Designing a minibinder for a DegV family protein

How can a small helical protein cover hydrophobic side chains while satisfying the charged groups and backbone atoms beside them? That is the problem posed by this site on a DegV family protein from an Actinomycetota bacterium, where aromatic and aliphatic residues lie among aspartates, arginines and open loops. Burying a nonpolar surface releases water, but burying a polar group carries a cost unless it finds a partner.

Target sequence: MSRIAIVTDSTSDIPKNMVKELDIKVIPLTVIFDKESFLDDGKEITISEFYKKIRLAEKLPTTTVPSPKYFIETYTDILQKYDSIISIHISKKMSGTVNAAELSKKEIPGKDIEIIDSEYVLLQYRTIFYGMDNSYQ

Starting binder, 81 residues: NYKFSEKDKEQVKELIMRILQLEEETKKKNSSSSVLYAISVVQKKVNELADLVVKGEISPKQLKDSLKEVIEILEIIKRLA

The predicted pose of the binder on its target:
């Protein structure tokens, strides 16, 4: 009946297999190390490259949240194929991304977009423990 | 598929406990968006490791070495926090 798209941003800690299985759309932030900018999409800067950069860094990188325009374009594109969006972002205190998503929702009225502030942090550690106990028999 | 001995599980538990402690200490020291973003990258790595464990695609040695690297990165993040 109704097709629901799940959207999140690159600061979320949702497992990659869950992203793939649920066809979750991930909106990348921009990461800035000193004078260099990268999309946080796992392609322009990988976790391994982040590790290399942080080891040499004198200060932590900064991020730039996606613009409301980028959210509007992304939500509009998704709604060509889907009936509604659930957009899940990490706490407003940690990122301006929830605020950008909310502003974008206001610019496309009448669309079924639900924005959720998530504290979704500890799942991966429990999964490691369960995986070690449930290694295939 | 790899099998984890009880010694392996205890060693992994200790490494995870250290990671959780470092994340908490770092957030208490400084909870700016830069700190929280840097921690999120570490958490993405832990998610990758969790997936490999579930799939049976990582050895106990590889898992422990990767978790030790996470600890090293968190210690740097805390220092810069």
């Amino acid at each position: 009946m109704s097709r629901i798209a799940i959207v999140t941003d690159s600061t979320s800690d949702i497992p990659k297999n869950m992203v793939k299985e649920l066809d979750i759309k991930v909106i990348p932030l921009t990461v800035i190390f000193d004078k260099e900018s990268f999309l946080d999409d796992g392609k322009e800067i990988t976790i391994s490259e982040f590790y290399k950069k942080i080891r040499l860094a004198e200060k932590l990188p900064t991020t730039t949240v996606p613009s409301p325009k980028y959210f509007i374009e992304t939500y509009t594109d998704i709604l060509q194929k889907y009936d509604s969006i659930i957009s899940i972002h990490i706490s407003k205190k940690m990122s301006g991304t929830v605020n950008a998503a909310e502003l974008s929702k206001k610019e496309i009225p009448g669309k079924d977009i639900e924005i959720i502030d998530s504290e979704y942090v500890l799942l991966q550690y429990r999964t490691i423990f369960y995986g070690m106990d449930n290694s295939y028999q | 598929n790899y099998k984890f001995s009880e010694k392996d599980k205890e060693q992994v538990k200790e490494l995870i406990m250290r990671i959780l402690q470092l994340e908490e200490e770092t957030k208490k020291k400084n909870s700016s968006s830069s700190v929280l973003y840097a921690i999120s990258v570490v958490q993405k790595k832990v998610n990758e490791l969790a997936d490999l464990v579930v799939k049976g695609e990582i050895s106990p040695k590889q898992l422990k070495d990767s978790l030790k690297e996470v600890i090293e990165i968190l210690e740097i993040i805390k220092r810069l926090a």

The binder has three helices. At the start, helix 1 lies against target Y125, F129 and M132, helix 2 runs past target D13, D40 and F50, and helix 3 meets target Y51, R55 and L60. Each round mutates the working design, meaning the best one so far. All structures and effects on binding here are computed judgments of a predicted interface, and none is measured.

Round 1. Problem: What happens when the binder takes N47Q in helix 2 and I73E in helix 3? Solution: The calculation strongly disfavors the pair and cannot place the variant reliably. Binder N47 hydrogen-bonds to the backbone of target D13, while binder I73 rests against target Y51, I54 and R55. A carboxylate may be costly in that largely nonpolar setting, though neither mutation is tested alone. The starting design stays.

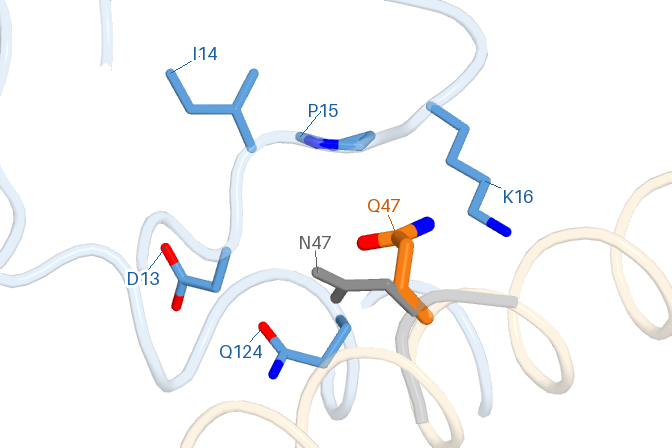
N47Q with target D13, P15 and Q124; in close-ups the old side chain is gray, the new one orange and target residues blue. Each close-up shows one of several predicted models, with close polar atoms joined by dashes; some don't hold up in repeat predictions, and the text doesn't count them.

Round 2. Problem: How does Q43K in helix 2 fare? Solution: The calculation is essentially indifferent, and Q43 stays. The glutamine only grazes target D13, whereas lysine settles against it without forming a salt bridge. Meanwhile binder Y37 loses its hydrogen bond to target D40, so gains and losses may cancel.

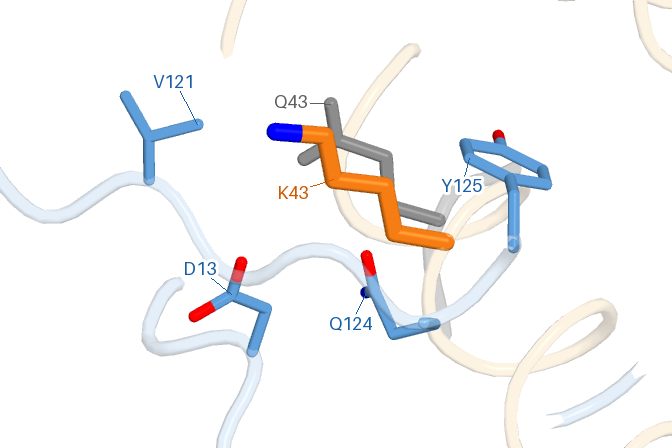
Q43K with target D13, V121, Q124 and Y125.

Round 3. Problem: What does V41L do in helix 2? Solution: It is disfavored by the calculation and dropped. Binder V41 nestles against target I47 and F50, and the leucine variant has no dependable placement. Both side chains are hydrophobic, so the likely difficulty is leucine's greater length and different branching.

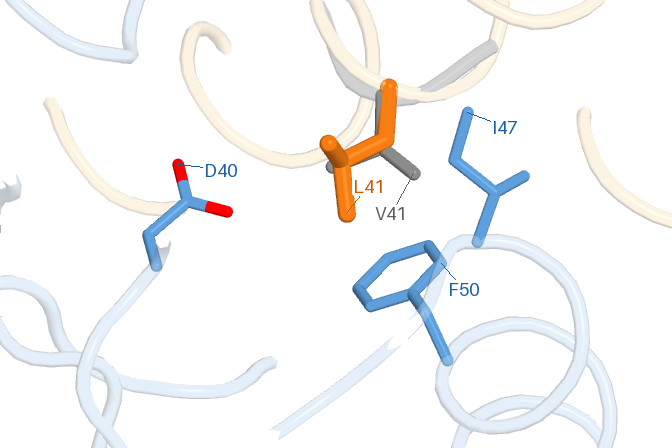
V41L with target D40, I47 and F50.

Round 4. Problem: Does D51E in helix 2 alter the prediction? Solution: It makes little difference, so the binder keeps D51. Aspartate brushes target N17, and glutamate brushes target P15 as well. The charge is unchanged, and the extra reach finds no firm partner.

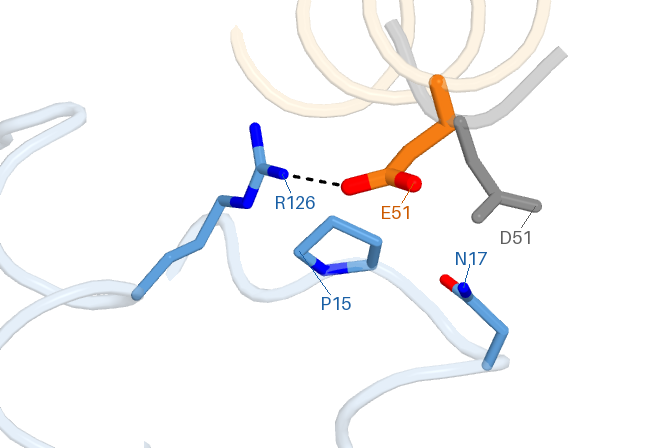
D51E with target P15, N17 and R126.

Round 5. Problem: What follows from K9Q in helix 1 together with E69R and E72V in helix 3? Solution: The set is heavily disfavored and discarded. In the working design, binder K9 forms a salt bridge with target D133, and binder E69 and E72 both pair with target R55. The variant cannot be positioned with confidence. Removing these pairings and putting a positive charge near target R55 plausibly explains this, but the blame cannot be divided.

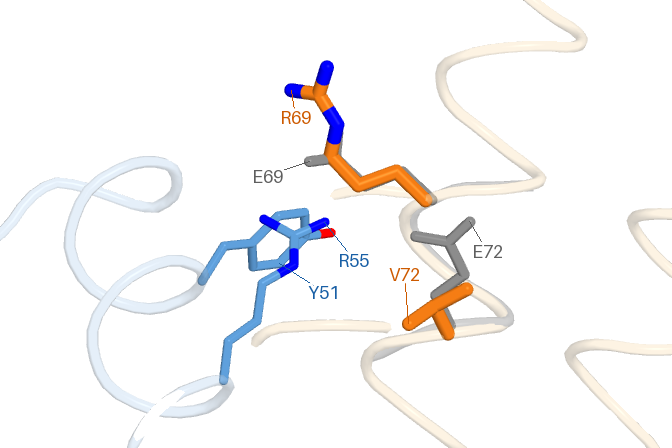
E69R and E72V with target Y51 and R55, the variant laid onto the earlier design's pose.

Round 6. Problem: How does the binder fare with E10K in helix 1 and S40R in helix 2? Solution: The calculation favors the pair, and both enter the working design. Binder S40 scarcely reaches target T11. Arginine forms salt bridges with target D13 and D40 and hydrogen-bonds to the backbone of target S10 and T11, while binder Y37 and K44 give up some contacts in that area. Its broad, positive guanidinium group seems well suited to this acidic patch. Binder position 10 has no steady contact either way, making R40 the likelier contributor, although this round does not separate them.

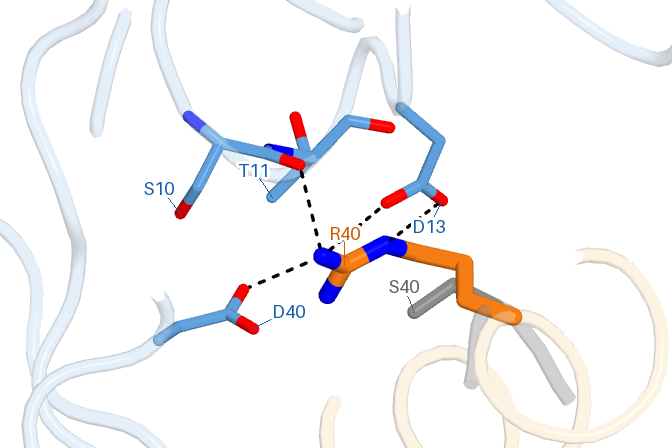
S40R with target S10, T11, D13 and D40.

Round 7. Problem: What is the effect of S34Q near the start of helix 2? Solution: It is favored by the calculation and carried forward. Serine touches target L60 and hydrogen-bonds to the backbone of target P61. Glutamine gives up that bond but lies against both L60 and T62 of the target, suggesting that its longer reach is useful here.

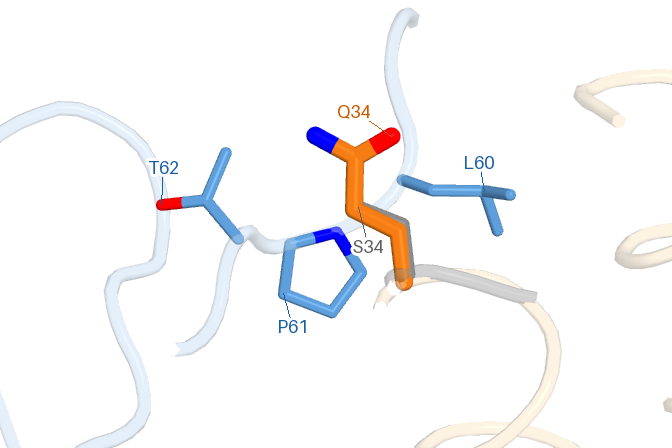
S34Q with target L60, P61 and T62.

Round 8. Problem: How is K13Y in helix 1 received? Solution: The calculation disfavors it sharply, and K13 remains. Lysine and tyrosine both lie against target F129, so the contacts do not explain the result. Offering one aromatic ring to another is no guarantee of a better predicted interface.

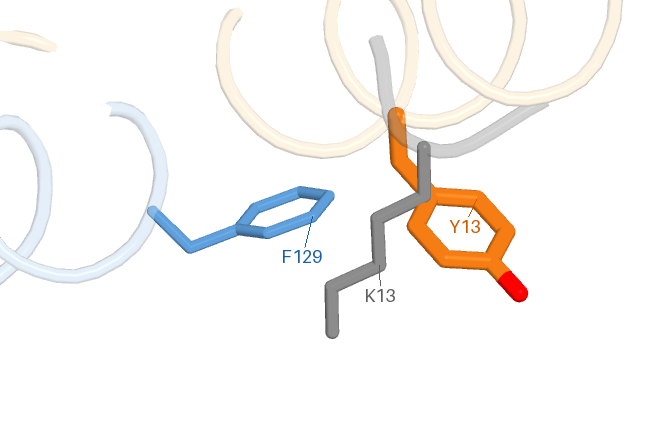
K13Y with target F129.

Round 9. Problem: What do K44R and K45E do together in helix 2? Solution: The result is about even, and both lysines stay. Binder R44 trades lysine's salt bridge with target D13 for one with target D40 and bonds to the backbone of target S10. Binder position 45 touches target I47 with either charge. The pose shifts and helix 1 loses some contacts, perhaps offsetting the gains along helix 2.

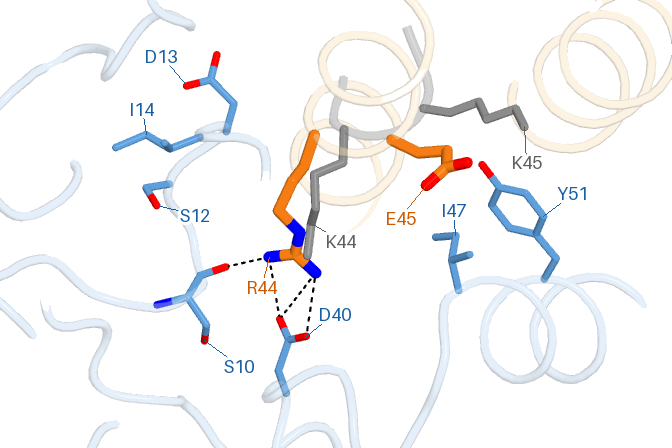
K44R and K45E with target S10, D13, D40 and I47.

Round 10. Problem: What comes of E23M, V46A and V70D, one in each helix? Solution: Together they are strongly disfavored, and none is kept. Binder M23 cannot make glutamate's hydrogen bond to target Y125, and A46 offers that ring less surface than valine. Binder D70 gains a hydrogen bond to target Y51, but binder R40 loses its links to target S10 and D40. Any of these changes could contribute.

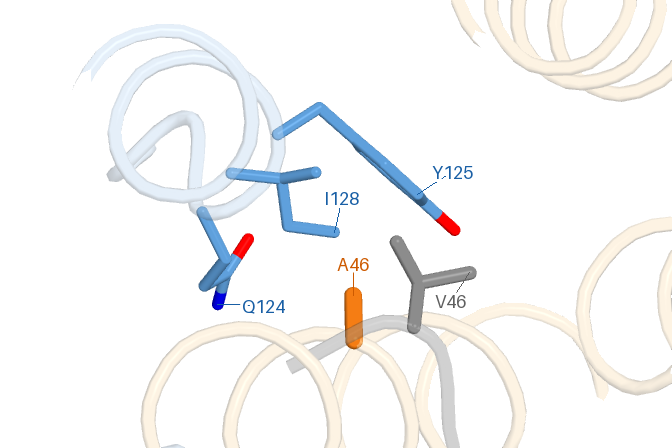
V46A with target Q124, Y125 and I128.

Round 11. Problem: How does L63F in helix 3 fare? Solution: The calculation disfavors it by a wide margin, so L63 stays. Leucine only skims target I128, and phenylalanine finds no steady partner. The pose shifts, with helix 1 losing contacts to target Y125 and F129. The bulkier ring may disturb how the binder's own helices fit together.

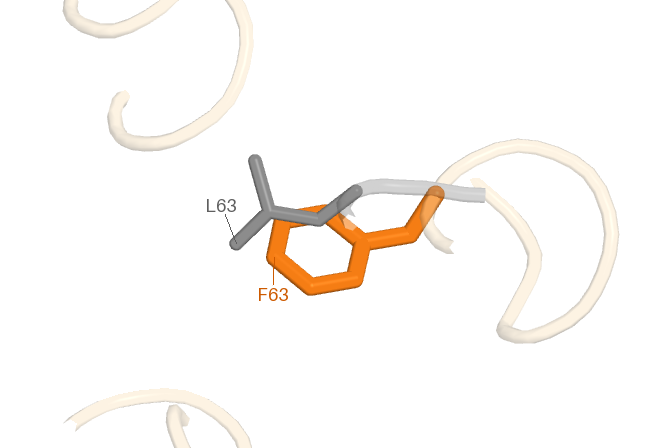
L63F, with the old binder laid onto the new pose and no target residue near enough to draw.

Round 12. Problem: What happens with L20N in helix 1 plus A38P and N47H in helix 2? Solution: This combination is favored and becomes the working design. Where alanine touches target F50, binder P38 also reaches target L60 and P61. The pose shifts, and binder K27 and S33 meet target M94, the serine through hydrogen bonds to its backbone. Binder N20 loses leucine's contact with target Y125, and H47 exchanges contact with target L123 for glancing ones. Proline's rigid ring may suit this nonpolar patch, but the gain belongs to the set as a whole.

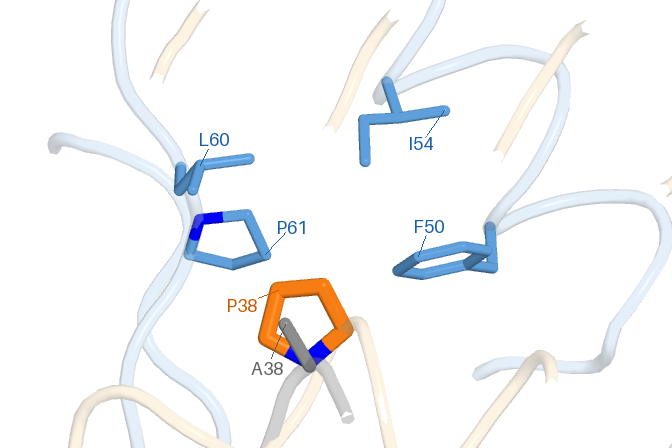
A38P with target F50, I54, L60 and P61.

Round 13. Problem: What do E72L, I73T and I76A do to helix 3? Solution: The calculation strongly disfavors them, and they are set aside. Binder L72 still touches target R55 but cannot form glutamate's salt bridge. Binder T73 stays against target Y51 and I54 and hydrogen-bonds to R55, which binder A76 also touches. The pose shifts, and the new bond seems a poor return for the lost charge and hydrophobic bulk.

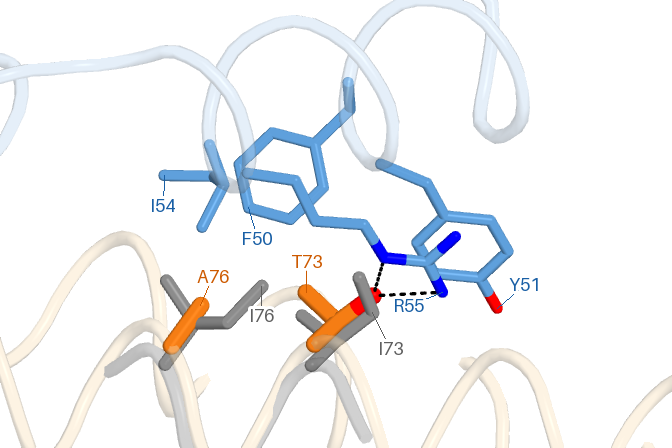
I73T and I76A with target Y51, I54 and R55.

Round 14. Problem: What if P38A alone restores alanine in helix 2? Solution: The reversal is disfavored, so proline stays. Alanine retains target F50 but loses target L60 and P61, and binder S33 lets go of target M94. This isolates a contribution from proline, probably through both its own contacts and the way it positions the start of the helix.

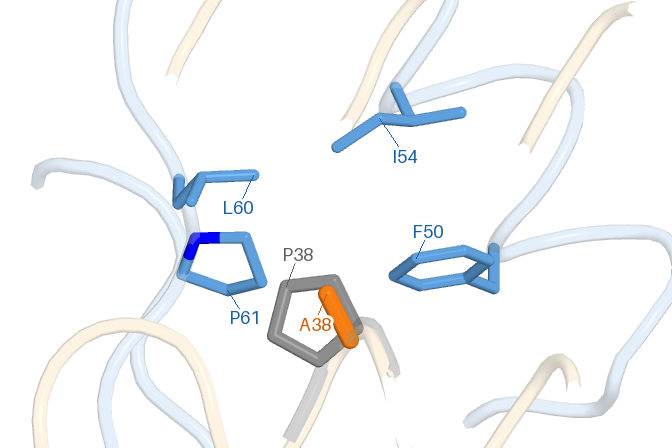
P38A with target F50, I54, L60 and P61.

Round 15. Problem: How does L80K at the end of helix 3 fare? Solution: It is heavily disfavored by the calculation and dropped. Leucine lies against target A57, E58 and L60. Lysine keeps the L60 contact and hydrogen-bonds to the backbone of target I54 and A57, but binder I77 leaves target L60 and binder Q34 loses its bonds to target T63. Nonpolar coverage appears to matter more here than added hydrogen bonds.

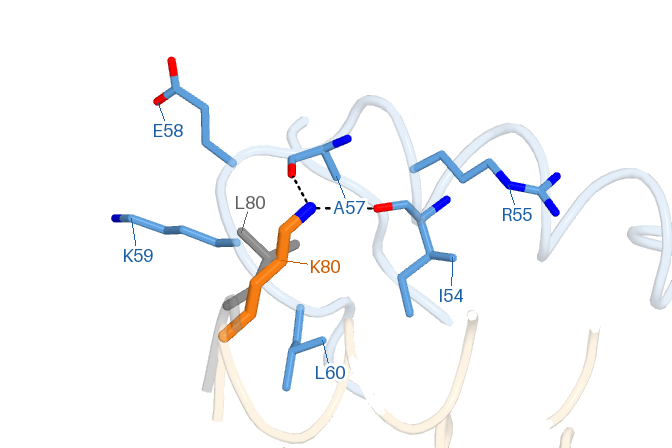
L80K with target I54, A57, E58 and L60.

Round 16. Problem: What is the effect of V54M in helix 2? Solution: The calculation has no clear preference, and V54 is retained. Valine touches target M132, while methionine reaches target S135 instead, and binder K44 loses its salt bridge with target D13. This end of the helix appears to tolerate either side chain.

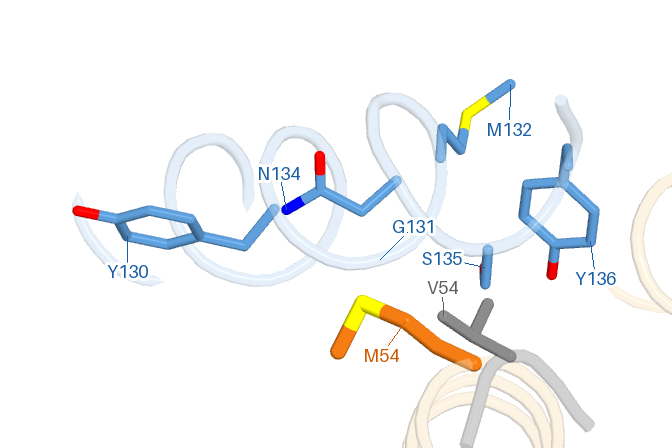
V54M with target M132, S135 and Y136.

Round 17. Problem: What does R40K do in helix 2? Solution: The calculation strongly disfavors it, and arginine stays. Binder R40 bridges target D13 and D40 and bonds to the backbone of target S10, whereas lysine merely grazes target T11. Since both are positive, the difference probably lies in arginine's reach and its ability to donate hydrogen bonds in several directions.

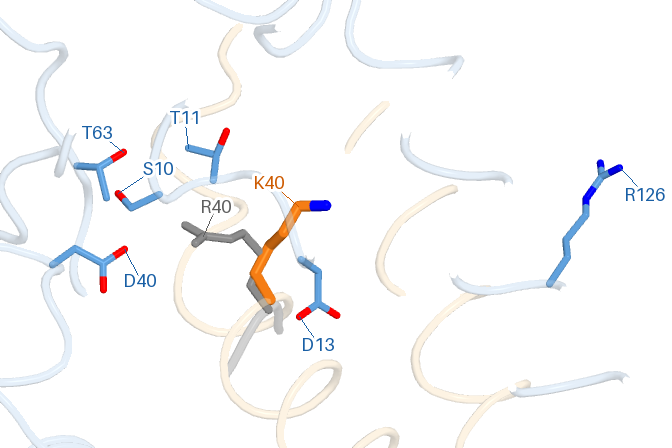
R40K with target S10, T11, D13 and D40.

Round 18. Problem: How is I16Q in helix 1 received? Solution: It is disfavored and left behind. Isoleucine rests against target F129, while glutamine makes no lasting contact. Binder K27 and S33 also lose interactions with target M94, suggesting that a hydrophobic contact here helps seat more distant parts of the binder.

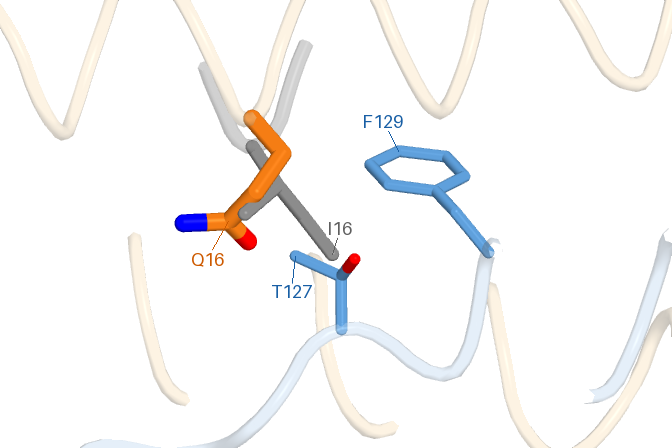
I16Q with target T127 and F129.

Round 19. Problem: What happens when Q34S and P38A restore two starting residues in helix 2? Solution: The pair is strongly disfavored, leaving the working design unchanged. In the current pose, binder Q34 hydrogen-bonds to the backbone of target T63, but serine bonds to that of target P61 instead. Alanine again keeps only target F50, and binder S33 loses target M94. The setback is larger than for P38A alone, which suggests that glutamine makes its own contribution.

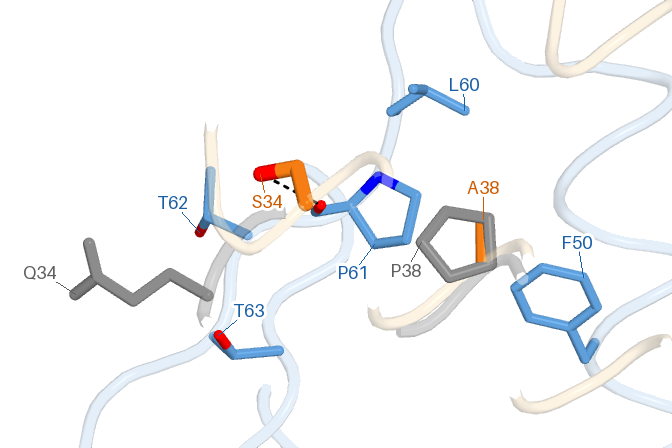
Q34S and P38A with target F50, L60, P61, T62 and T63, the old binder laid onto the new pose.

The best design overall is the one from round 12, which the calculation strongly favors over the start and models with a confident interface. It carries E10K, L20N, S34Q, A38P, S40R and N47H.

Final sequence: NYKFSEKDKKQVKELIMRINQLEEETKKKNSSSQVLYPIRVVQKKVHELADLVVKGEISPKQLKDSLKEVIEILEIIKRLA

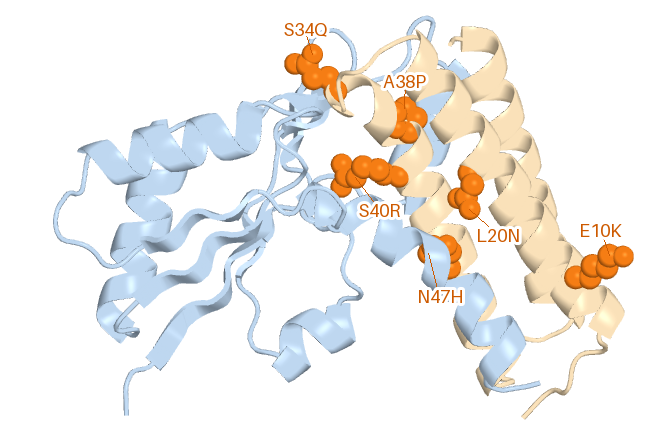
The final complex, with the target pale blue, the binder pale orange and side chains that differ from the start as orange spheres.

What does this target want from a binder? The predictions favor a helix 2 that combines polar and nonpolar contacts. Arginine at binder position 40 engages target D13 and D40, with binder K44 alongside. Glutamine at 34 and serine at 33 bond to the target backbone at T63 and M94, respectively. Proline at 38 and a compact valine at 41 cover the patch around target F50, together with binder Y37, which is never mutated here.

On the flanking helices, the predictions favor isoleucine at binder position 16 against target F129, lysine over tyrosine at 13, and leucine at 80 against target L60. They also favor keeping glutamates at 69 and 72 and isoleucines at 73 and 76 around target R55, although that evidence comes only from combined mutations.

The calculations argue against making these hydrophobic contacts polar, removing the acids near target R55, adding bulk at binder positions 41 and 63, or treating lysine as a substitute for arginine at 40. The mutations tried at binder positions 43, 44, 45, 51 and 54 change little. A new hydrogen bond is no assurance of better predicted binding, so each one needs weighing against what the rest of the interface loses.